# Substitutions in a nanobody against D,D-heptose 1,7-bisphosphate phosphatase

The target was D,D-heptose 1,7-bisphosphate phosphatase from Armatimonadota.

Target sequence: MRRALFLDRDGVLNVDISPYVPDLASFEVFPYTLDALKMFHEAGFEFYVVSNQQGVSLGITPAGELEKMSQRLQEIVRPHGFEFRRFYYATDLDEADHPWRKPKPGMILQAVEDFGISLEGALLIGDKWSDIVAAEAAGIPGYLVYSGVSSSRADWEGRCHPAGEFSNLLEAAHALAIA

Starting nanobody, numbered sequentially along the chain: EVQLVESGGGLVQAGGSLRLFCAASGFTFSKSYMAWLRQAPGKRREWVADITSDGNAIYADSVKDRFTISRDNAKNTVSLQMNSLKPEDTAIYFCARGEVEIYPGAIIIDLDFDYWGQGTQVTVSS

A model of the two together, with the target as the first chain:
């Protein structure tokens, strides 16, 4: 049985840029991302990106640039025999309170519906408290990495309950990517 | 109804060139993500190249610098220029569609290629 791995994008797969990554030229995948994803793939995980991208509605990130960033991620992994199953982006303003925007679980639940995903053995990796709350609301464990917005427990403590914490995605893979 | 019709295949000597075409209908082509896949006899279907809705292209290592994918949104076509062909390029070539779905407050990008055409045969003789 294949396990779902829900992945935030910015600060997990690629370098986070304030306020948002505006274009492909600014999109820097971490040097360890491929190695981490290979470990998760070998452990039987399938990958779903679930990312807040308010920059689209703010006029910072054109929709076509999200397409190119998603294509870049596929370009990195496909030579190694796997791929991201789907990319989900919540693009509305925070104020719109869209059901997809984390900390709500809407993107996770949409992927579950689209693919008939079993949540048994599923997990989420994110860099913000809102990622962890979205995982909690979907009934799966959320793991926090310190490679993006959050740099210490002070940035999330009291707001969410991570199942674990790691320096980055590769450290998470060493601990979690077990068959 | 989605239709993808490939053409331009044939027999060519090693070192030669062919240009494949794919005519698309039944969806909003200008907002689609398009690809070429291929399947050699007795092998699994493999990804060759893909192109974003606005024309950004990427290639498998085995065809990089020899093949060029392009699109014409006015004619609803995607093409694959294949140069310096090798016997290893012998396969049925398929045009495939991914989806970029834009909704209020949401974008879904599906690059898993869930639909492809009937294919066109390319045979490269040594």
């Amino acid at each position: 049985m294949r396990r779902a791995l829900f992945l935030d994008r910015d600060g997990v797969l690629n370098v986070d840029i304030s306020p948002y990554v505006p274009d492909l030229a600014s999109f820097e995948v971490f040097p360890y991302t491929l190695d981490a994803l290979k470990m998760f793939h070998e452990a039987g995980f399938e990958f779903y990106v679930v990312s807040n991208q308010q920059g689209v509605s703010l006029g910072i990130t054109p929709a076509g640039e999200l397409e190119k960033m998603s294509q870049r991620l596929q370009e990195i992994v496909r030579p190694h025999g796997f791929e991201f199953r789907r990319f989900y982006y919540a693009t509305d303003l925070d104020e719109a309170d869209h059901p997809w925007r984390k900390p709500k679980p809407g993107m996770i639940l949409q992927a579950v519906e689209d693919f008939g995903i079993s949540l048994e053995g599923a997990l989420l990796i994110g860099d913000k408290w809102s990622d962890i709350v979205a995982a909690e609301a979907a009934g799966i464990p959320g793991y926090l990495v310190y490679s993006g917005v959050s740099s210490s427990r002070a940035d999330w403590e009291g707001r969410c309950h991570p199942a674990g914490e790691f320096s980055n995605l590769l450290e998470a893979a060493h601990a979690l990517a077990i068959a | 109804e989605v239709q993808l019709v490939e053409s331009g295949g044939g027999l060519v000597q090693a070192g030669g060139s062919l240009r494949l075409f794919c005519a698309a209908s039944g969806f909003t082509f200008s907002k689609s993500y398009m690809a070429w896949l291929r399947q050699a006899p007795g092998k699994r279907r493999e990804w060759v190249a893909d192109i974003t809705s606005d024309g950004n292209a990427i290639y498998a290592d085995s065809v990089k610098d020899r093949f060029t994918i392009s699109r014409d949104n006015a004619k609803n076509t995607v093409s694959l220029q294949m140069n310096s062909l090798k016997p290893e390029d012998t396969a049925i070539y398929f045009c495939a569609r991914g989806e970029v779905e834009i909704y209020p407050g949401a974008i879904i990008i599906d690059l898993d290629f869930d639909y492809w055409g009937q294919g066109t045969q390319v045979t490269v003789s040594s």

Nothing was measured in a lab, so every structure and effect here is a computed prediction.

## Round 1: T52->R/N56->D

In the binder's CDR2, T52 rested against target E67, while N56 touched target K68 and hydrogen-bonded to Q71. For the T52->R/N56->D variant, predicted affinity fell sharply relative to the starting baseline. R52 lay against target K68 and Q71, D56 had no stable partner, and binder S53 lost a hydrogen bond to target E67. Repulsion from K68 and the missing bonds probably both contributed.

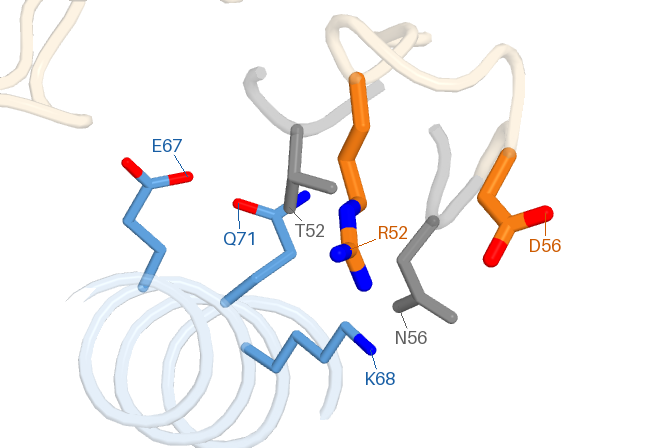
T52->R/N56->D near target E67, K68 and Q71, with old side chains gray, new ones orange and target residues blue. Only one of the repeated predictions is pictured each time, with dashes for its possible hydrogen bonds; only those that persist from model to model count as bonds in the text.

## Round 2: N56->G/I109->M

Binder N56 bonded to target Q71, and I109 in CDR3 nestled among target L66, E67, S70, F87 and Y89. Swapping in N56->G/I109->M left a weaker predicted binder. Glycine gave up the Q71 bonds, and methionine kept the backbone pairing with F87 but lost S70. The salt bridge from binder D50 to target R78 also disappeared. Either substitution could have been responsible.

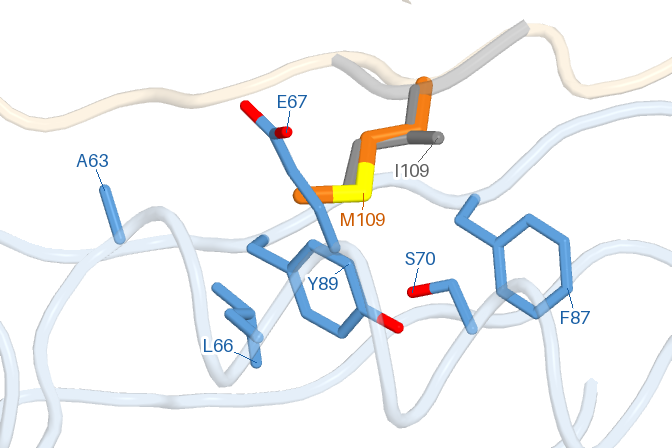
I109->M among target L66, E67, S70, F87 and Y89.

## Round 3: S53->T

Binder S53 hydrogen-bonded to target E67 through both backbone and side chain. Upon S53->T, the complex was predicted to form more readily, and this became the baseline. Threonine kept both bonds and also packed against E67, so its extra methyl group likely improved the fit without displacing the hydroxyl.

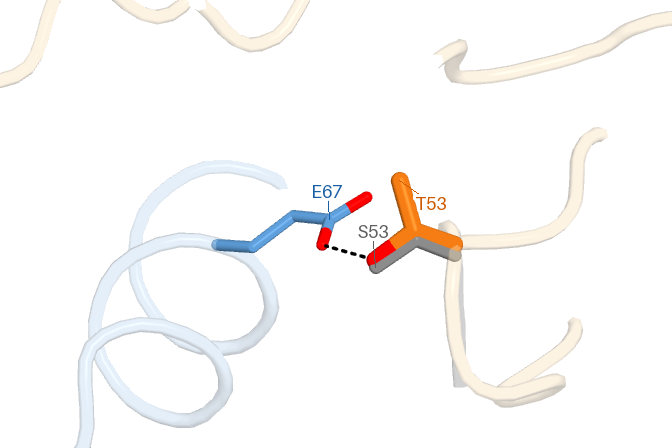
S53->T beside target E67.

## Round 4: T52->G/I58->L

Binder T52 touched target E67 and Q71, and I58, also in CDR2, lay across target Q71 and E75. Following T52->G/I58->L, the modelled complex showed greatly impaired binding. Glycine only grazed Q71, leucine lost E75, and binder T53 no longer bonded to E67. Removing the side chain at 52 may have loosened the loop, though the leucine could share the blame.

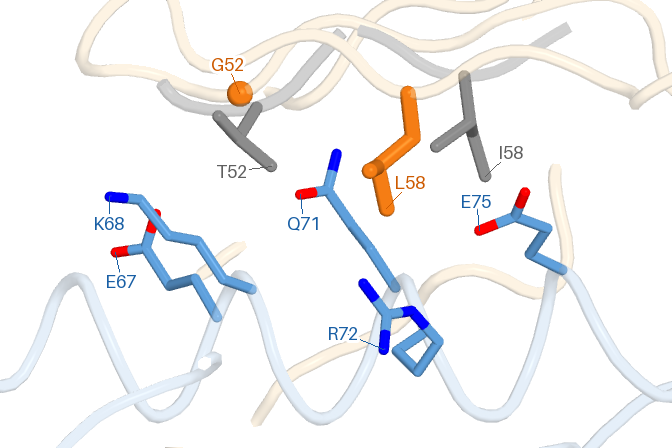
T52->G/I58->L near target E67, Q71 and E75.

## Round 5: I58->Y/L111->I

Binder I58 contacted target Q71 and E75. In CDR3, L111 sat against target S70, Q74 and F87, with its backbone bonded to R78. Predicted affinity for this variant dropped far below the baseline. The binder could not be placed reliably, so there were no new contacts to explain the loss.

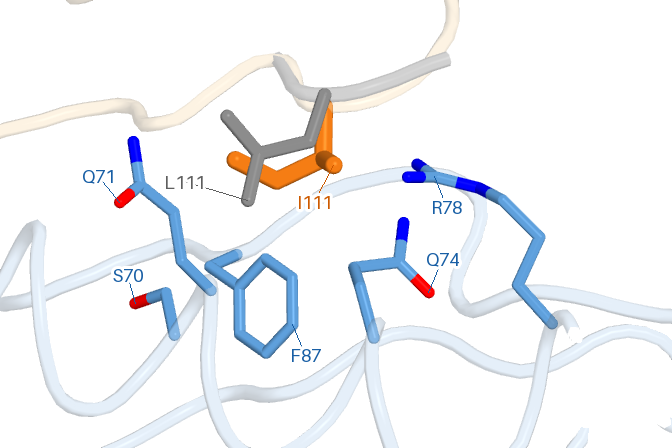
L111->I near target S70, Q74, R78 and F87.

## Round 6: D110->S/D112->T

These CDR3 aspartates formed salt bridges, D110 with target R86 and D112 with target R85, although D112 also lay near the target's acidic E83. Swapping in D110->S/D112->T gave a stronger predicted binder, and both were carried forward. S110 hydrogen-bonded to R86, and T112 rested on E83 and R85. Relief of repulsion from E83 plausibly outweighed the lost bridges, which often add little when exposed to water.

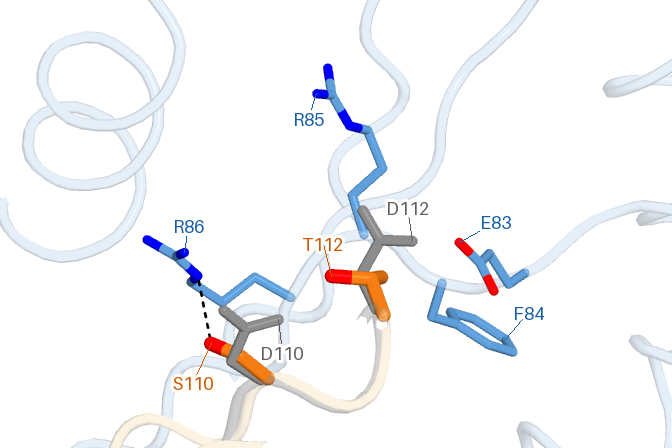
D110->S/D112->T beside target E83, R85 and R86.

## Round 7: I58->A/T112->V

Binder I58 leaned on target Q71 and E75, and T112 on target E83 and R85. Upon I58->A/T112->V, the complex was predicted to form about as readily, so the baseline stayed. Both new residues kept the same partners, suggesting that neither the bulk at 58 nor the hydroxyl at 112 was essential.

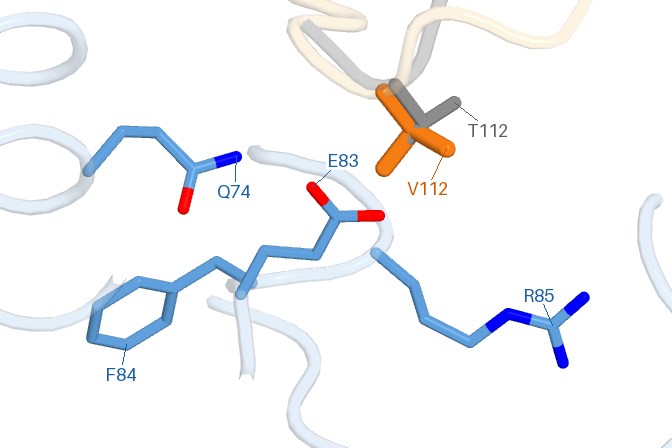
T112->V near target Q74, E83 and R85.

## Round 8: I109->L/T112->E

Binder I109 filled the patch around target L66 and F87, while T112 met target E83 and R85. Following I109->L/T112->E, predicted binding was essentially unchanged, and neither was kept. Leucine lost target L66 and S70. Glutamate sat near E83 but bridged to both R85 and R86, so its longer reach may have offset the repulsion.

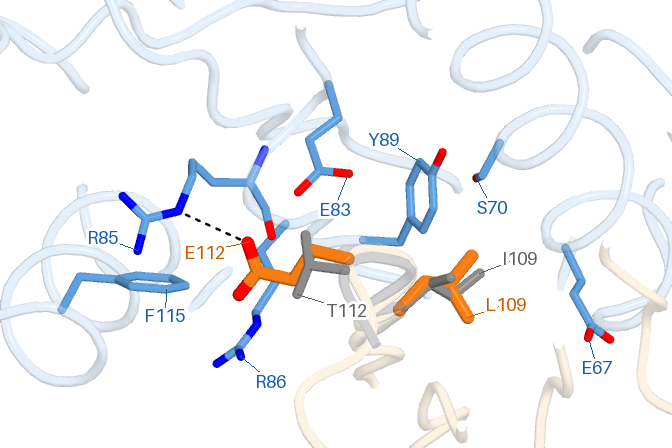
I109->L/T112->E with target S70, E83, R85, R86 and Y89.

## Round 9: T53->S/T112->P

Binder T53 bonded to and packed against target E67, and T112 touched target E83 and R85. For the T53->S/T112->P variant, computed affinity fell steeply. Serine surrendered the packing gained in round 3, while proline kept threonine's partners. Proline's rigid backbone may have added a penalty, but the contacts alone did not explain so large a drop.

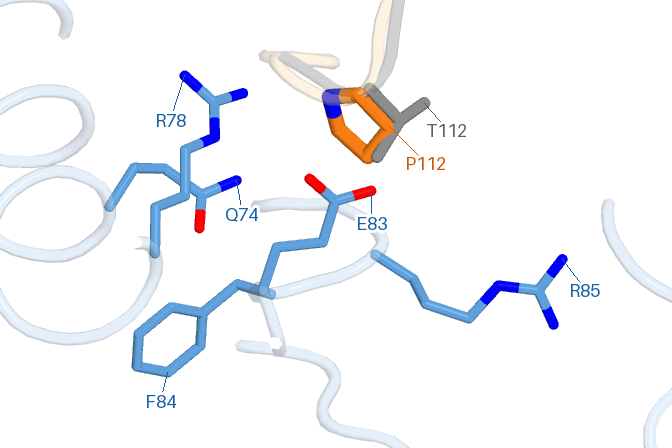
T112->P near target E83, F84 and R85.

## Round 10: I51->N/T52->I

Binder I51 only brushed target Q71, and T52 contacted target E67 and Q71. Swapping in I51->N/T52->I strengthened predicted binding, making this the baseline. I52 spread across target G64, E67 and K68, and the binder's framework residue W47 shifted from target R78 to Q71 and E75. N51 made no lasting contact, so isoleucine's larger nonpolar surface seemed the likelier cause, although neither substitution was tested alone.

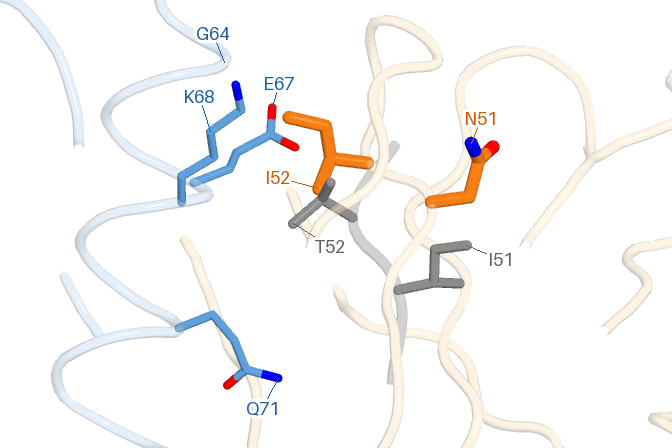
I51->N/T52->I near target G64, E67, K68 and Q71.

## Round 11: T112->L/F113->I

Binder T112 lay on target E83 and R85, and F113 against target R78. Upon T112->L/F113->I, the complex was predicted to form far less readily. Leucine retained both partners, but I113 hardly reached R78. Flat aromatic rings pack well against arginine, so losing the ring was a plausible cause, though leucine's bulk could also have mattered.

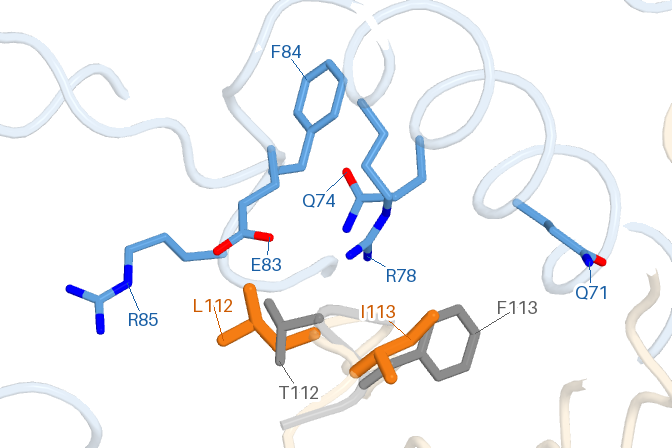
T112->L/F113->I beside target R78, E83 and R85.

## Round 12: I52->T/S110->D

Binder I52 covered target G64, E67 and K68, and S110 bonded to target R86. Following these two reversions, the modelled complex showed impaired binding. T52 touched only E67, while D110 bridged to target R85 and R86. The added salt bridges apparently did not repay the lost packing.

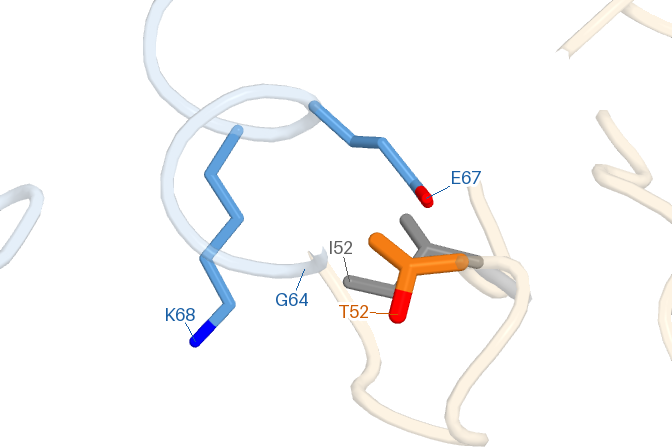
I52->T near target G64, E67 and K68.

## Round 13: T112->D

Binder T112 offered a neutral surface to target E83 and R85. For the T112->D variant, predicted affinity fell far below the baseline. Aspartate sat near E83 with no compensating salt bridge, and binder I52 lost target G64 and K68. This single substitution showed that position 112 mattered by itself, probably because a short acidic side chain could not escape E83.

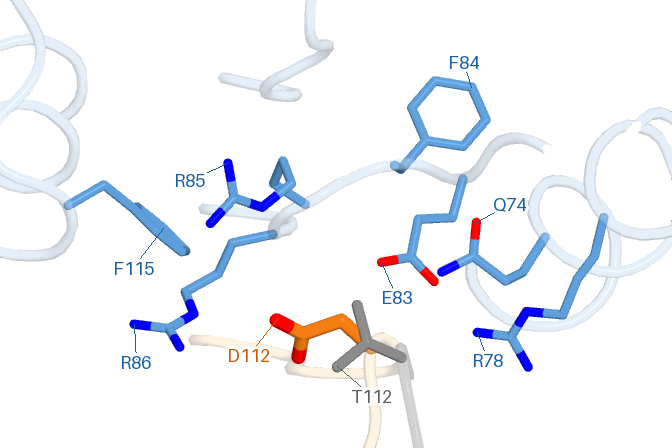
T112->D beside target E83, R85 and R86.

## Round 14: I52->T/T112->D

Binder I52 spanned target G64, E67 and K68, while T112 contacted target E83 and R85. Swapping in I52->T/T112->D left a much weaker predicted binder. T52 now touched target E75, and binder Y33 and W47 changed partners, suggesting a shifted pose. D112 did bridge to R85 this time, but remained close to E83, consistent with the same charge conflict.

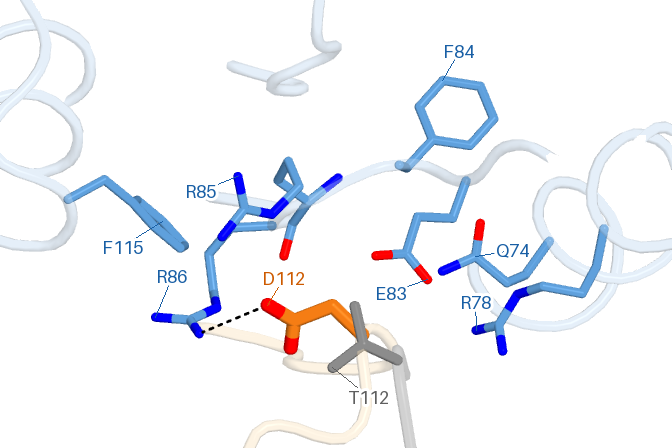
T112->D with target R78, E83 and R85.

## Round 15: T112->V

Binder T112, resting on target E83 and R85, was replaced by the similarly shaped valine. Upon T112->V, the complex was expected to form about as readily, and threonine stayed. Valine held both contacts, although binder D50 lost its hold on target Q71. A compact, uncharged shape seemed to matter more here than a hydroxyl.

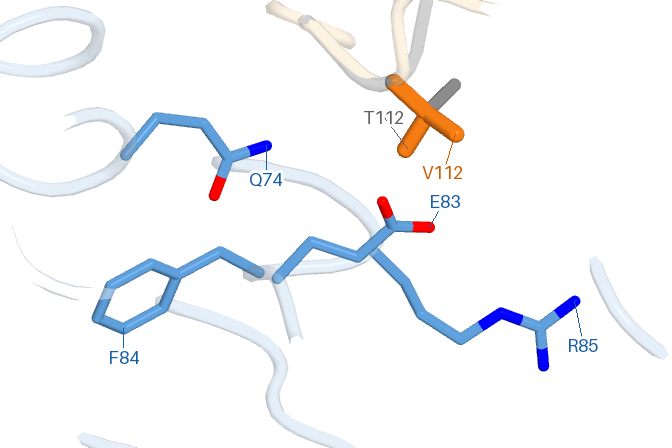
T112->V beside target E83, F84 and R85.

## Round 16: N56->T/V100->I

By now binder N56 only skimmed target K68, and V100 in CDR3 touched target E67. Following N56->T/V100->I, predicted binding was severely impaired. T56 found no consistent partner and I100 still met E67, but binder I52 lost target G64 and E67. Either added bulk at 100 or branching at 56 might have disturbed that packing.

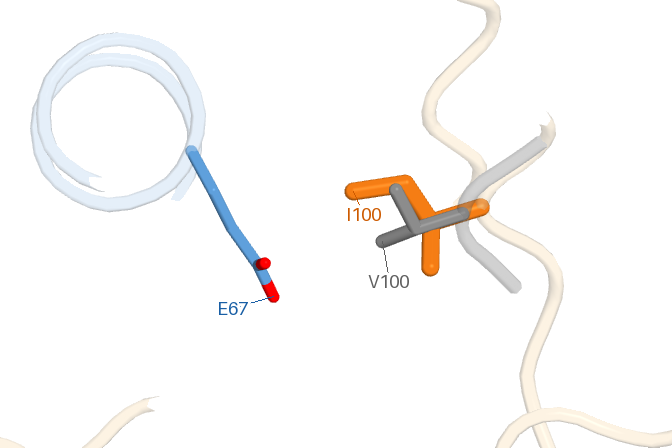
V100->I beside target E67.

## Round 17: I58->F/T112->V

Binder I58 lay against target K68 and Q71, and T112 against target E83 and R85. For this variant, predicted affinity dropped sharply. Valine kept its partners and phenylalanine added target E75, but binder I52 lost target G64 and binder T53 lost its backbone bond to E67. Since T112->V alone had been neutral, the ring at 58 was the likely culprit, perhaps by pushing CDR2 out of place.

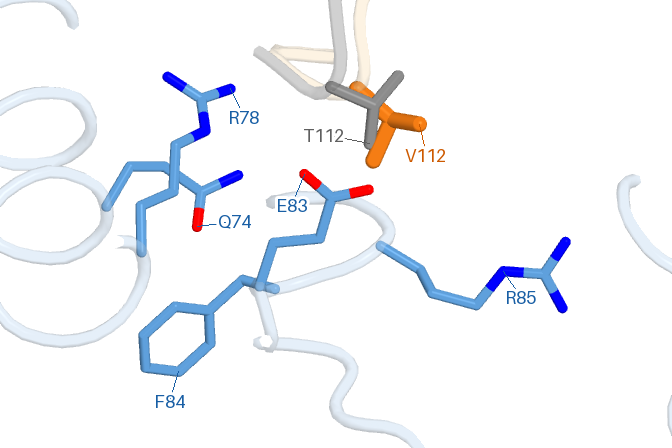
T112->V near target R78, E83 and R85.

## The final design and what the target wants

The best design came from round 10. It carried I51->N/T52->I/S53->T/D110->S/D112->T and was predicted to bind far better than the start, with a confidently modelled interface.

Final sequence: EVQLVESGGGLVQAGGSLRLFCAASGFTFSKSYMAWLRQAPGKRREWVADNITDGNAIYADSVKDRFTISRDNAKNTVSLQMNSLKPEDTAIYFCARGEVEIYPGAIIISLTFDYWGQGTQVTVSS

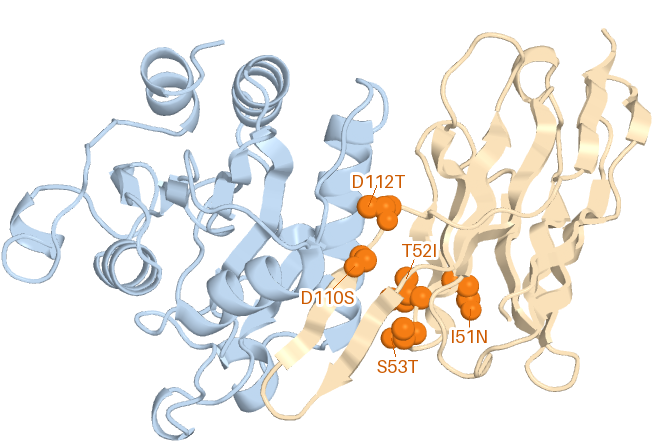
The final complex, with the target pale blue, the binder pale orange and side chains that differ from the start as orange spheres.

Much of the modelled interface ran through binder residues 104 to 113. G105, I107 and I109 paired backbone to backbone with target T91, Y89 and F87, while I107, I108, I109 and L111 supplied nonpolar packing. The predictions favored a compact neutral residue, threonine or valine, at binder position 112 beside target E83. They also supported serine at 110 and keeping F113 against target R78, though both were changed only in pairs.

In the binder's CDR2, the predictions favored threonine at 53 to bond with and pack against target E67, isoleucine at 52 (introduced with N51) to cover target G64, E67 and K68, and isoleucine or alanine at 58.

The clearest things to avoid in the binder were aspartate at 112 and an aromatic ring at 58. Arginine or glycine at 52, proline at 112 and replacements of N56 appeared only in losing pairs, so the evidence against them was weaker. Overall, the predictions favored close packing and preserved hydrogen bonds over extra salt bridges.